Interviewer: What surface does this nanobody cover on its target, a bacterial PilZ domain protein?

Designer: Mostly strands and neighbouring loops, where arginines and lysines surround hydrophobic side chains. All structures and binding effects here are computed, not measured.

Interviewer: The target sequence is: MVEKRKTGRSKKRLSLRFGTDTPSRLAFTEDVSPRGLFIKTTNLCPPGTLIQIELELPDSEPVFLEGMVRWSKKVPPQVIHLVRKSGMGIKITQFIAGEERYRRFIDELRRTP

The starting nanobody is: DVQLVESGGGLVQPGGSLRLSCAASGDILSSYDMGWYRQAPGKQRELVATIFHRGNTWYADSVKGRFTISRDNAKNTVYLQMNSLRPEDTAVYYCNADEAKGPPGEEEYWGQGTLVTVSS

A model of the two together, with the target as the first chain:
């Protein structure tokens, strides 16, 4: 049996909007991967929530996708030096538009050390 | 490390059923989202179903109502019950374990895949 572990995370700050009905709340990514995003925000949704995301890419049309909140974390001011960020880990469940642009963008990030 | 072993694939007629199994080494179901992806020839691998570490599930629209993902924590095994199979379900099916605390894809494992062929 062959097990593969992929290191797919890339640190990249991208602008986005998200919401449960329409993508209205502004936020930024901290990390991106082929199958998910970490969204830095204090506007947290509970785990299990499906959200709609309009993700801005540099020099191209936005990507529209649906994701499910896997976890959300709020960092109190007293521990900010121990835990670096509040936000939500998002698993991409489907692409509405722009899947090829997203995959190409992620591939380019992974080629650039 | 985690190892995933899929089984249960095969040849089946349209309208038939198969049950795929994914046995995991180690106690991972509480810390990993488990999922099934599939890849048909010439297509990209797509998420079919996932059961999140908290127990909630998600299904692609193309399989909703026909496929059911479930898990048995005592056996450390995840299942995909596939009913009312169609030729367009033909693909290699891959089990995936995706560590739940980080961004998806940062720490994940894949099985070897099991072939499902739906044909007369």
């Amino acid at each position: 049996m062959v097990e593969k572990r992929k290191t797919g995370r890339s640190k990249k700050r991208l602008s986005l909007r998200f919401g449960t009905d329409t993508p209205s709340r502004l936020a930024f990514t901290e990390d991106v991967s082929p199958r998910g995003l970490f969204i830095k925000t204090t506007n947290l949704c509970p785990p299990g929530t499906l959200i709609q995301i309009e993700l801005e890419l540099p020099d191209s049309e936005p990507v529209f996708l649906e994701g499910m909140v896997r976890w959300s974390k709020k960092v109190p001011p007293q521990v900010i030096h121990l835990v670096r960020k509040s936000g939500m880990g998002i698993k991409i469940t489907q692409f509405i538009a722009g899947e090829e642009r997203y995959r190409r963008f992620i591939d380019e990030l992974r080629r650039t050390p | 490390d985690v190892q995933l072993v899929e089984s249960g694939g095969g040849l089946v007629q349209p309208g038939g059923s198969l049950r795929l199994s994914c046995a995991a080494s180690g106690d991972i179901l509480s810390s990993y989202d488990m999922g099934w992806y599939r890849q048909a020839p010439g297509k990209q691998r797509e998420l079919v179903a996932t059961i999140f570490h908290r127990g909630n599930t998600w299904y692609a629209d193309s399989v909703k109502g026909r496929f059911t993902i479930s898990r048995d924590n005592a056996k450390n095994t995840v299942y995909l019950q596939m009913n009312s199979l169609r030729p367009e379900d033909t693909a290699v099916y891959y089990c995936n374990a995706d560590e739940a605390k980080g961004p998806p894809g940062e720490e994940e494992y894949w099985g070897q895949g099991t072939l499902v062929t739906v044909s007369s």

Numbering is sequential along each chain, and each design mutates the best design so far. First comes Glu107Ile, at a CDR3 position with no steady target contact. How does binding change?

Designer: Predicted binding stays about level. Isoleucine only grazes target Arg5, probably burying too little to matter. The starting design stays.

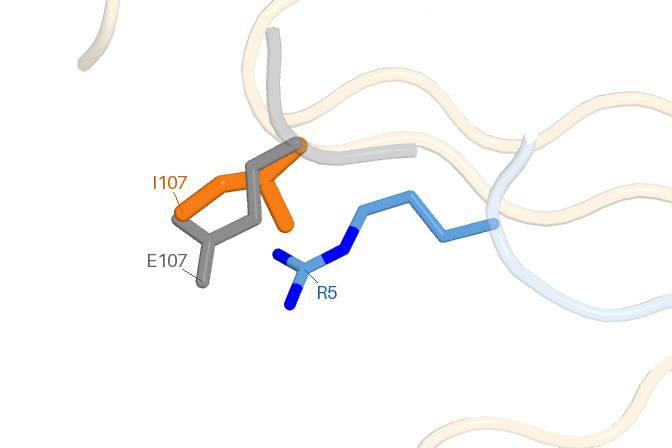
Glu107Ile near target Arg5, with the old side chain gray, the new one orange and target residues blue. Dashes in these pictures mark polar contacts in a single prediction; the text counts only contacts that most of the models share.

Interviewer: Gly102's backbone hydrogen-bonds to target Arg70 and Trp71, and Pro103 rests against target Arg9. Do Gly102Ser and Pro103Arg together weaken or strengthen the grip?

Designer: They strengthen the predicted grip, and both carry forward. Ser102 keeps the Trp71 bond. The new arginine forms salt bridges with target Glu30 and Asp31 and lies against Phe38 and Trp71, perhaps offsetting repulsion from Arg9. Neither mutation can take sole credit.

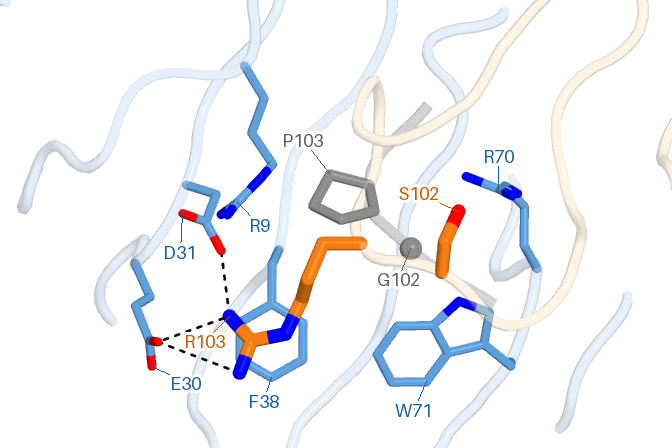
Gly102Ser and Pro103Arg among target Arg9, Glu30, Asp31, Phe38, Arg70 and Trp71.

Interviewer: Beside that arginine, Pro104 nestles against target Gly36, Leu37, Phe38 and Gly89. True or false: with Arg103Asn and Pro104Thr, the nanobody binds less well.

Designer: True, far less well in the prediction, with no reliable placement. The pair removes a charge and a loop-stiffening ring, and either loss could contribute.

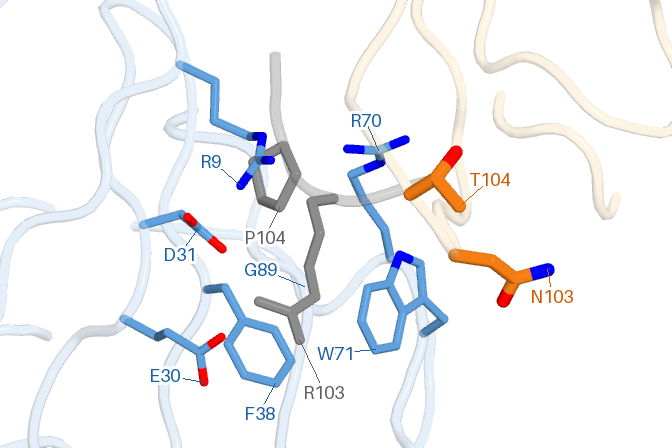
Arg103Asn and Pro104Thr, overlaid on the earlier pose, near target Glu30, Asp31, Phe38 and Gly89.

Interviewer: In CDR2, Asn56 just brushes target Gly48 and Met68. What does Asn56Ile do?

Designer: It leaves modelled binding much as it is. Isoleucine settles against Gly48, but binder Arg54 loses target Pro47, possibly an even trade.

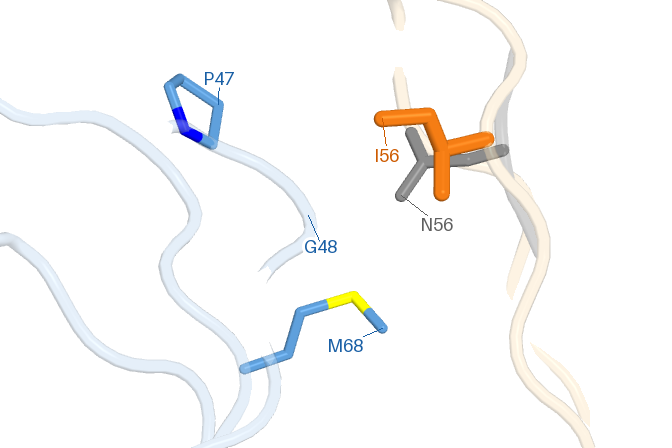
Asn56Ile beside target Pro47, Gly48 and Met68.

Interviewer: Next to the tucked-in Pro104, Gly105 skims target residues 7 to 9 and Ser33. Do Pro104Leu and Gly105His loosen or tighten the hold?

Designer: They loosen it greatly in the model, leaving the binding position uncertain. Two larger residues may crowd or reshape this turn.

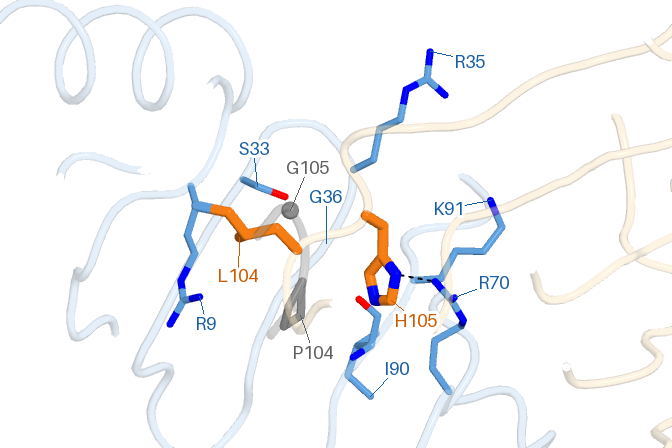
Pro104Leu and Gly105His near target Arg9, Ser33, Gly36 and Ile90.

Interviewer: CDR2's Phe52 lies against target Met68, Arg70 and Lys91. True or false: Phe52Val reduces binding.

Designer: True, predicted binding falls. Valine retains only Met68, so it is probably too short to span this patch.

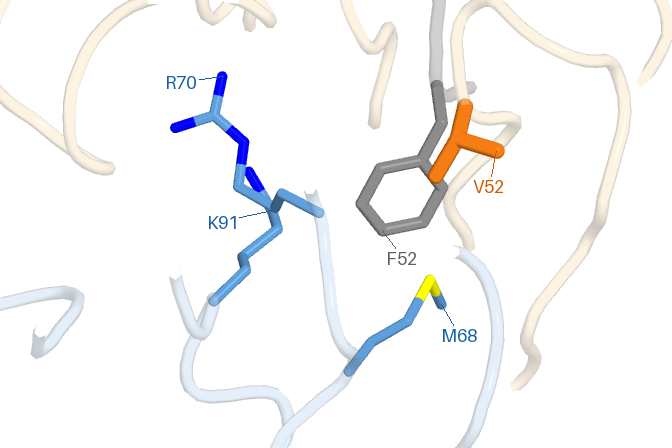
Phe52Val facing target Met68, Arg70 and Lys91.

Interviewer: Glu108 touches target Thr7 and forms a salt bridge with Arg35. What is the effect of Glu108Gln?

Designer: It erodes computed binding. Glutamine makes only glancing contact with target Arg5, Thr7 and Arg35. It is similar in size but neutral, which suggests the charge matters.

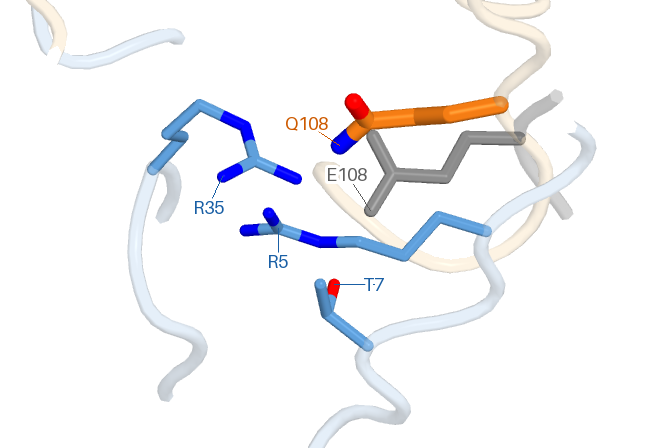
Glu108Gln near target Arg5, Thr7 and Arg35.

Interviewer: CDR3's Lys101 hardly meets target Arg70 and Trp71. Is the grip weaker or stronger with Lys101Pro?

Designer: Far weaker, by prediction, with no dependable arrangement. Proline may bend a stretch of binder backbone that hydrogen-bonds to those two residues.

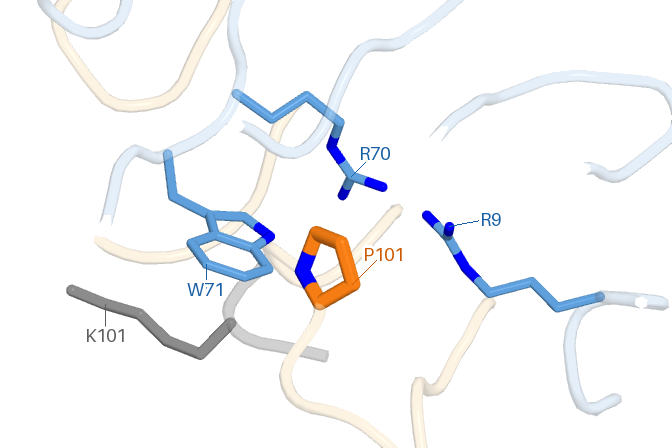
Lys101Pro near target Arg9, Arg70 and Trp71.

Interviewer: Asp33 in CDR1 forms a salt bridge with target Arg70. True or false: Asp33Gly costs binding.

Designer: True, the predicted loss is large and the placement becomes uncertain. Glycine removes the charge and adds flexibility, and either could hurt.

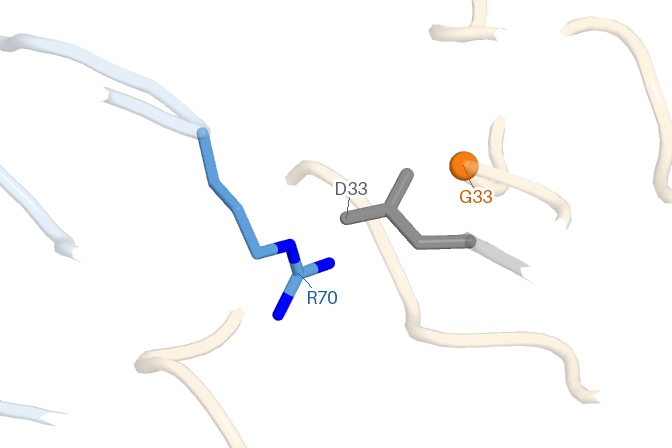
Asp33Gly opposite target Arg70.

Interviewer: Binder Arg103 pairs with target Glu30 and Asp31 and touches Arg9, Phe38 and Trp71. How does Arg103Gly change things?

Designer: Predicted binding hardly moves, and arginine stays. The glycine backbone hydrogen-bonds to target Arg70 and Ile90, while binder Asp98 gains salt bridges with target Arg35 and Lys91. These may compensate, so the arginine looks replaceable.

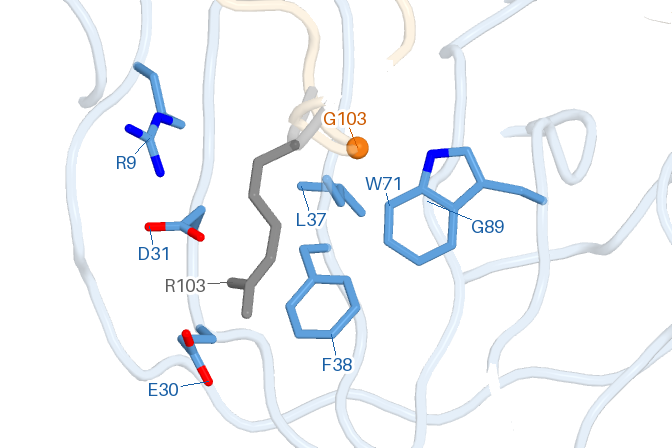
Arg103Gly among target Arg9, Glu30, Asp31, Phe38 and Trp71.

Interviewer: Ser102 has a backbone hydrogen bond with target Trp71. Does Ser102Asp help or hurt?

Designer: It hurts modelled binding. Aspartate touches Trp71 but loses the bond, and a charge may sit poorly against that ring.

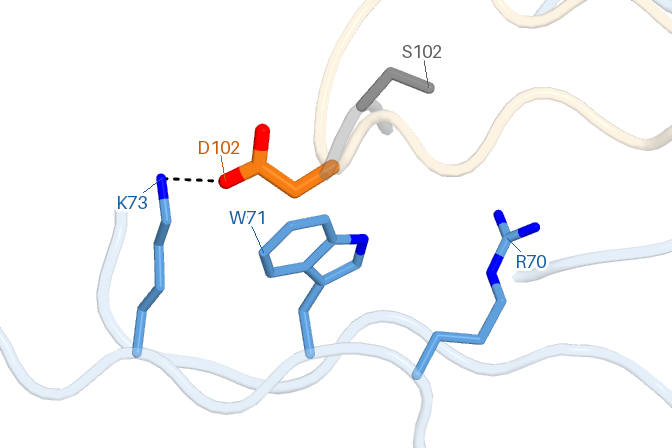
Ser102Asp near target Arg70, Trp71 and Lys73.

Interviewer: Back to Asp33 and its partner, target Arg70. True or false: the nanobody binds less well with Asp33Ser.

Designer: True, much less well in the model, which cannot place it reliably. Since polar serine fares like glycine, the negative charge is probably what counts.

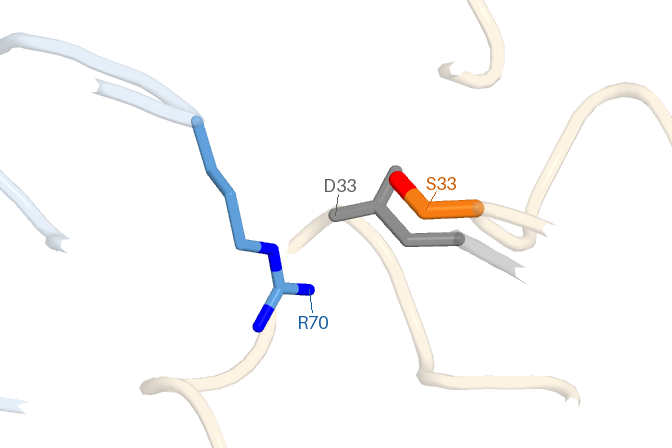
Asp33Ser opposite target Arg70.

Interviewer: CDR2's Trp58 covers target Leu50, Met68 and Thr93. What does Trp58Tyr do to binding?

Designer: It lowers it, by prediction. Tyrosine touches the same three residues, though its smaller ring may cover them less fully.

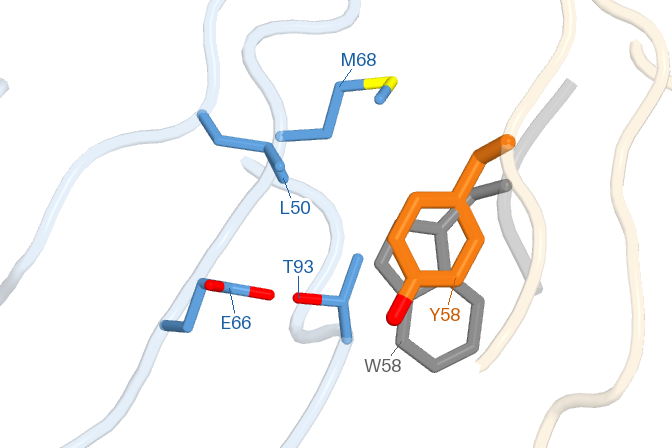
Trp58Tyr against target Leu50, Glu66, Met68 and Thr93.

Interviewer: Phe52 still sits on target Met68, Arg70 and Lys91. Does Phe52Tyr weaken or strengthen the hold?

Designer: It weakens the predicted hold sharply, and no trustworthy complex emerges. The added hydroxyl may lack room or a partner.

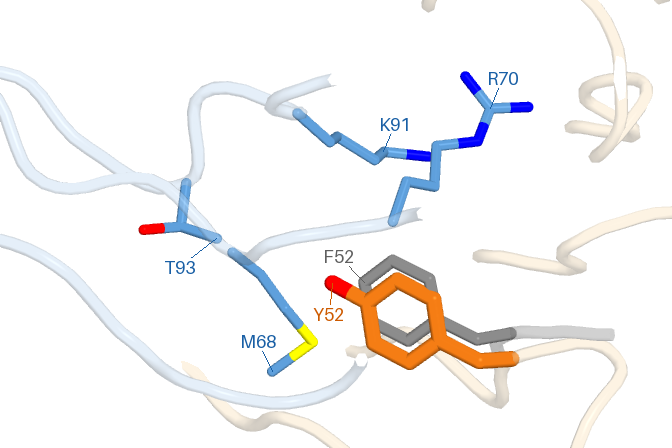
Phe52Tyr near target Met68, Arg70, Lys91 and Thr93.

Interviewer: True or false: Pro104Tyr alone, where proline meets target Gly36, Leu37, Phe38 and Gly89, reduces binding.

Designer: True, the computed drop is large, with no settled position. Every design replacing this proline has fared similarly, suggesting its compact ring suits the site.

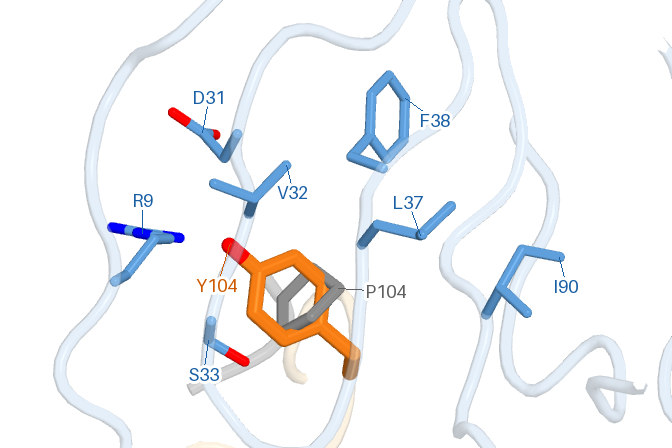
Pro104Tyr among target Asp31, Ser33, Leu37, Phe38 and Ile90.

Interviewer: How about Lys101Asn, where lysine only skims target Arg70 and Trp71?

Designer: It boosts predicted binding and joins the best design so far. Asparagine touches just as lightly, but binder Arg103 and Pro104 now press against target Asp31. Shedding a positive charge near Arg70 may help, provided the loop keeps its shape.

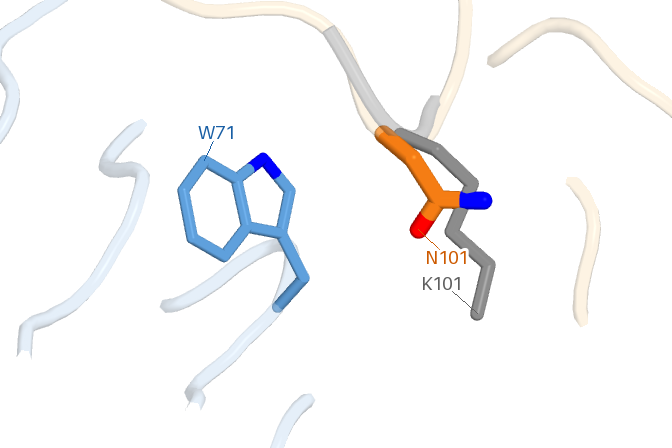
Lys101Asn beside target Trp71.

Interviewer: Thr50 leans on target Lys91, and Asn56 grazes target Gly48 and Met68. Is the grip weaker or stronger with Thr50Ser and Asn56Arg?

Designer: Neither, it is essentially unchanged in the model, so they aren't kept. Arg56 hydrogen-bonds to the Gly48 backbone, but Ser50 scarcely reaches Lys91 and binder Arg54 loses target Pro47. Gains and losses may cancel.

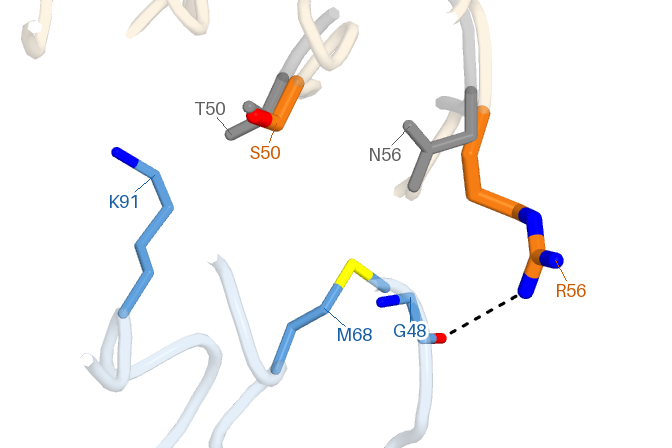
Thr50Ser and Asn56Arg near target Gly48, Met68 and Lys91.

Interviewer: Trp58 now hydrogen-bonds to target Glu66 as well as covering Leu50, Met68 and Thr93. True or false: Trp58Tyr lowers binding in this background.

Designer: True, and the predicted loss is large. Tyrosine keeps the three packing partners but misses Glu66, which may explain the steeper fall.

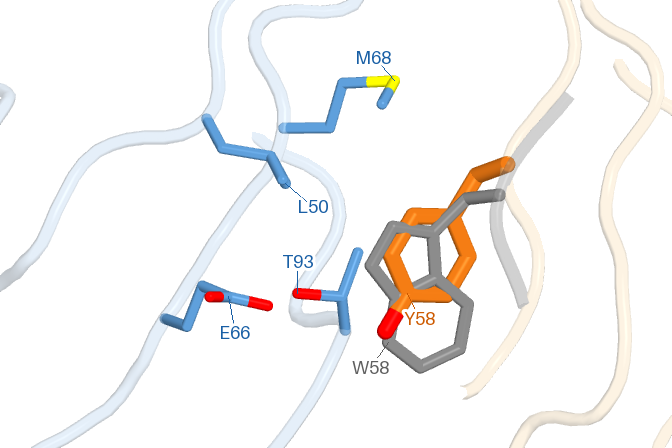
Trp58Tyr beside target Leu50, Glu66, Met68 and Thr93.

Interviewer: Phe52 currently rests on target Met68 and Lys91. How does Phe52Leu change binding?

Designer: It raises predicted binding greatly and is kept. Leucine lies against Met68 and Arg70, while binder Asp98 trades its salt bridge with Arg70 for one with Lys91. Leucine may offer the reach valine lacks without an aromatic ring's bulk.

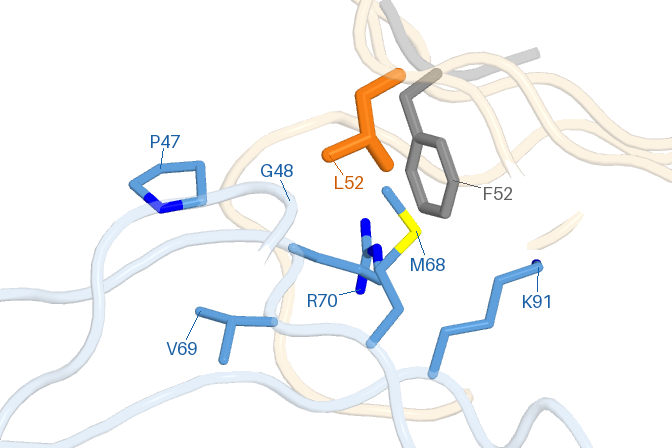
Phe52Leu among target Met68, Val69, Arg70 and Lys91.

Interviewer: Which design is best overall?

Designer: That one, carrying Phe52Leu, Lys101Asn, Gly102Ser and Pro103Arg. It is predicted to bind far better than the start, with a confidently modelled interface.

Its sequence is: DVQLVESGGGLVQPGGSLRLSCAASGDILSSYDMGWYRQAPGKQRELVATILHRGNTWYADSVKGRFTISRDNAKNTVYLQMNSLRPEDTAVYYCNADEANSRPGEEEYWGQGTLVTVSS

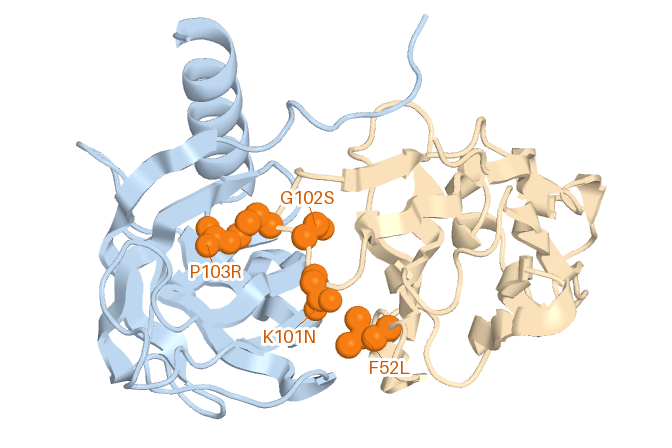
The final complex, with the target pale blue, the binder pale orange and side chains that differ from the start as orange spheres.

Interviewer: What does this target want from a binder?

Designer: The predictions favor acidic side chains facing its arginines: binder Asp33 for target Arg70, and binder Glu108 for target Arg35. They favor a medium-sized hydrophobic leucine at binder position 52, against target Met68 and Arg70, and a broad tryptophan at 58, covering target Leu50 and bonding to Glu66.

In CDR3, they favor Pro104 against target Gly36 to Phe38, with neutral Asn101 and Ser102 beside target Arg70 and Trp71. Binder position 103 accepts arginine or glycine, and the mutations tried at 56 and 107 bring no clear gain.

They argue against neutralizing either of those acids, replacing Pro104, or giving the binder valine at 52, tyrosine at 52 or 58, proline at 101 or aspartate at 102.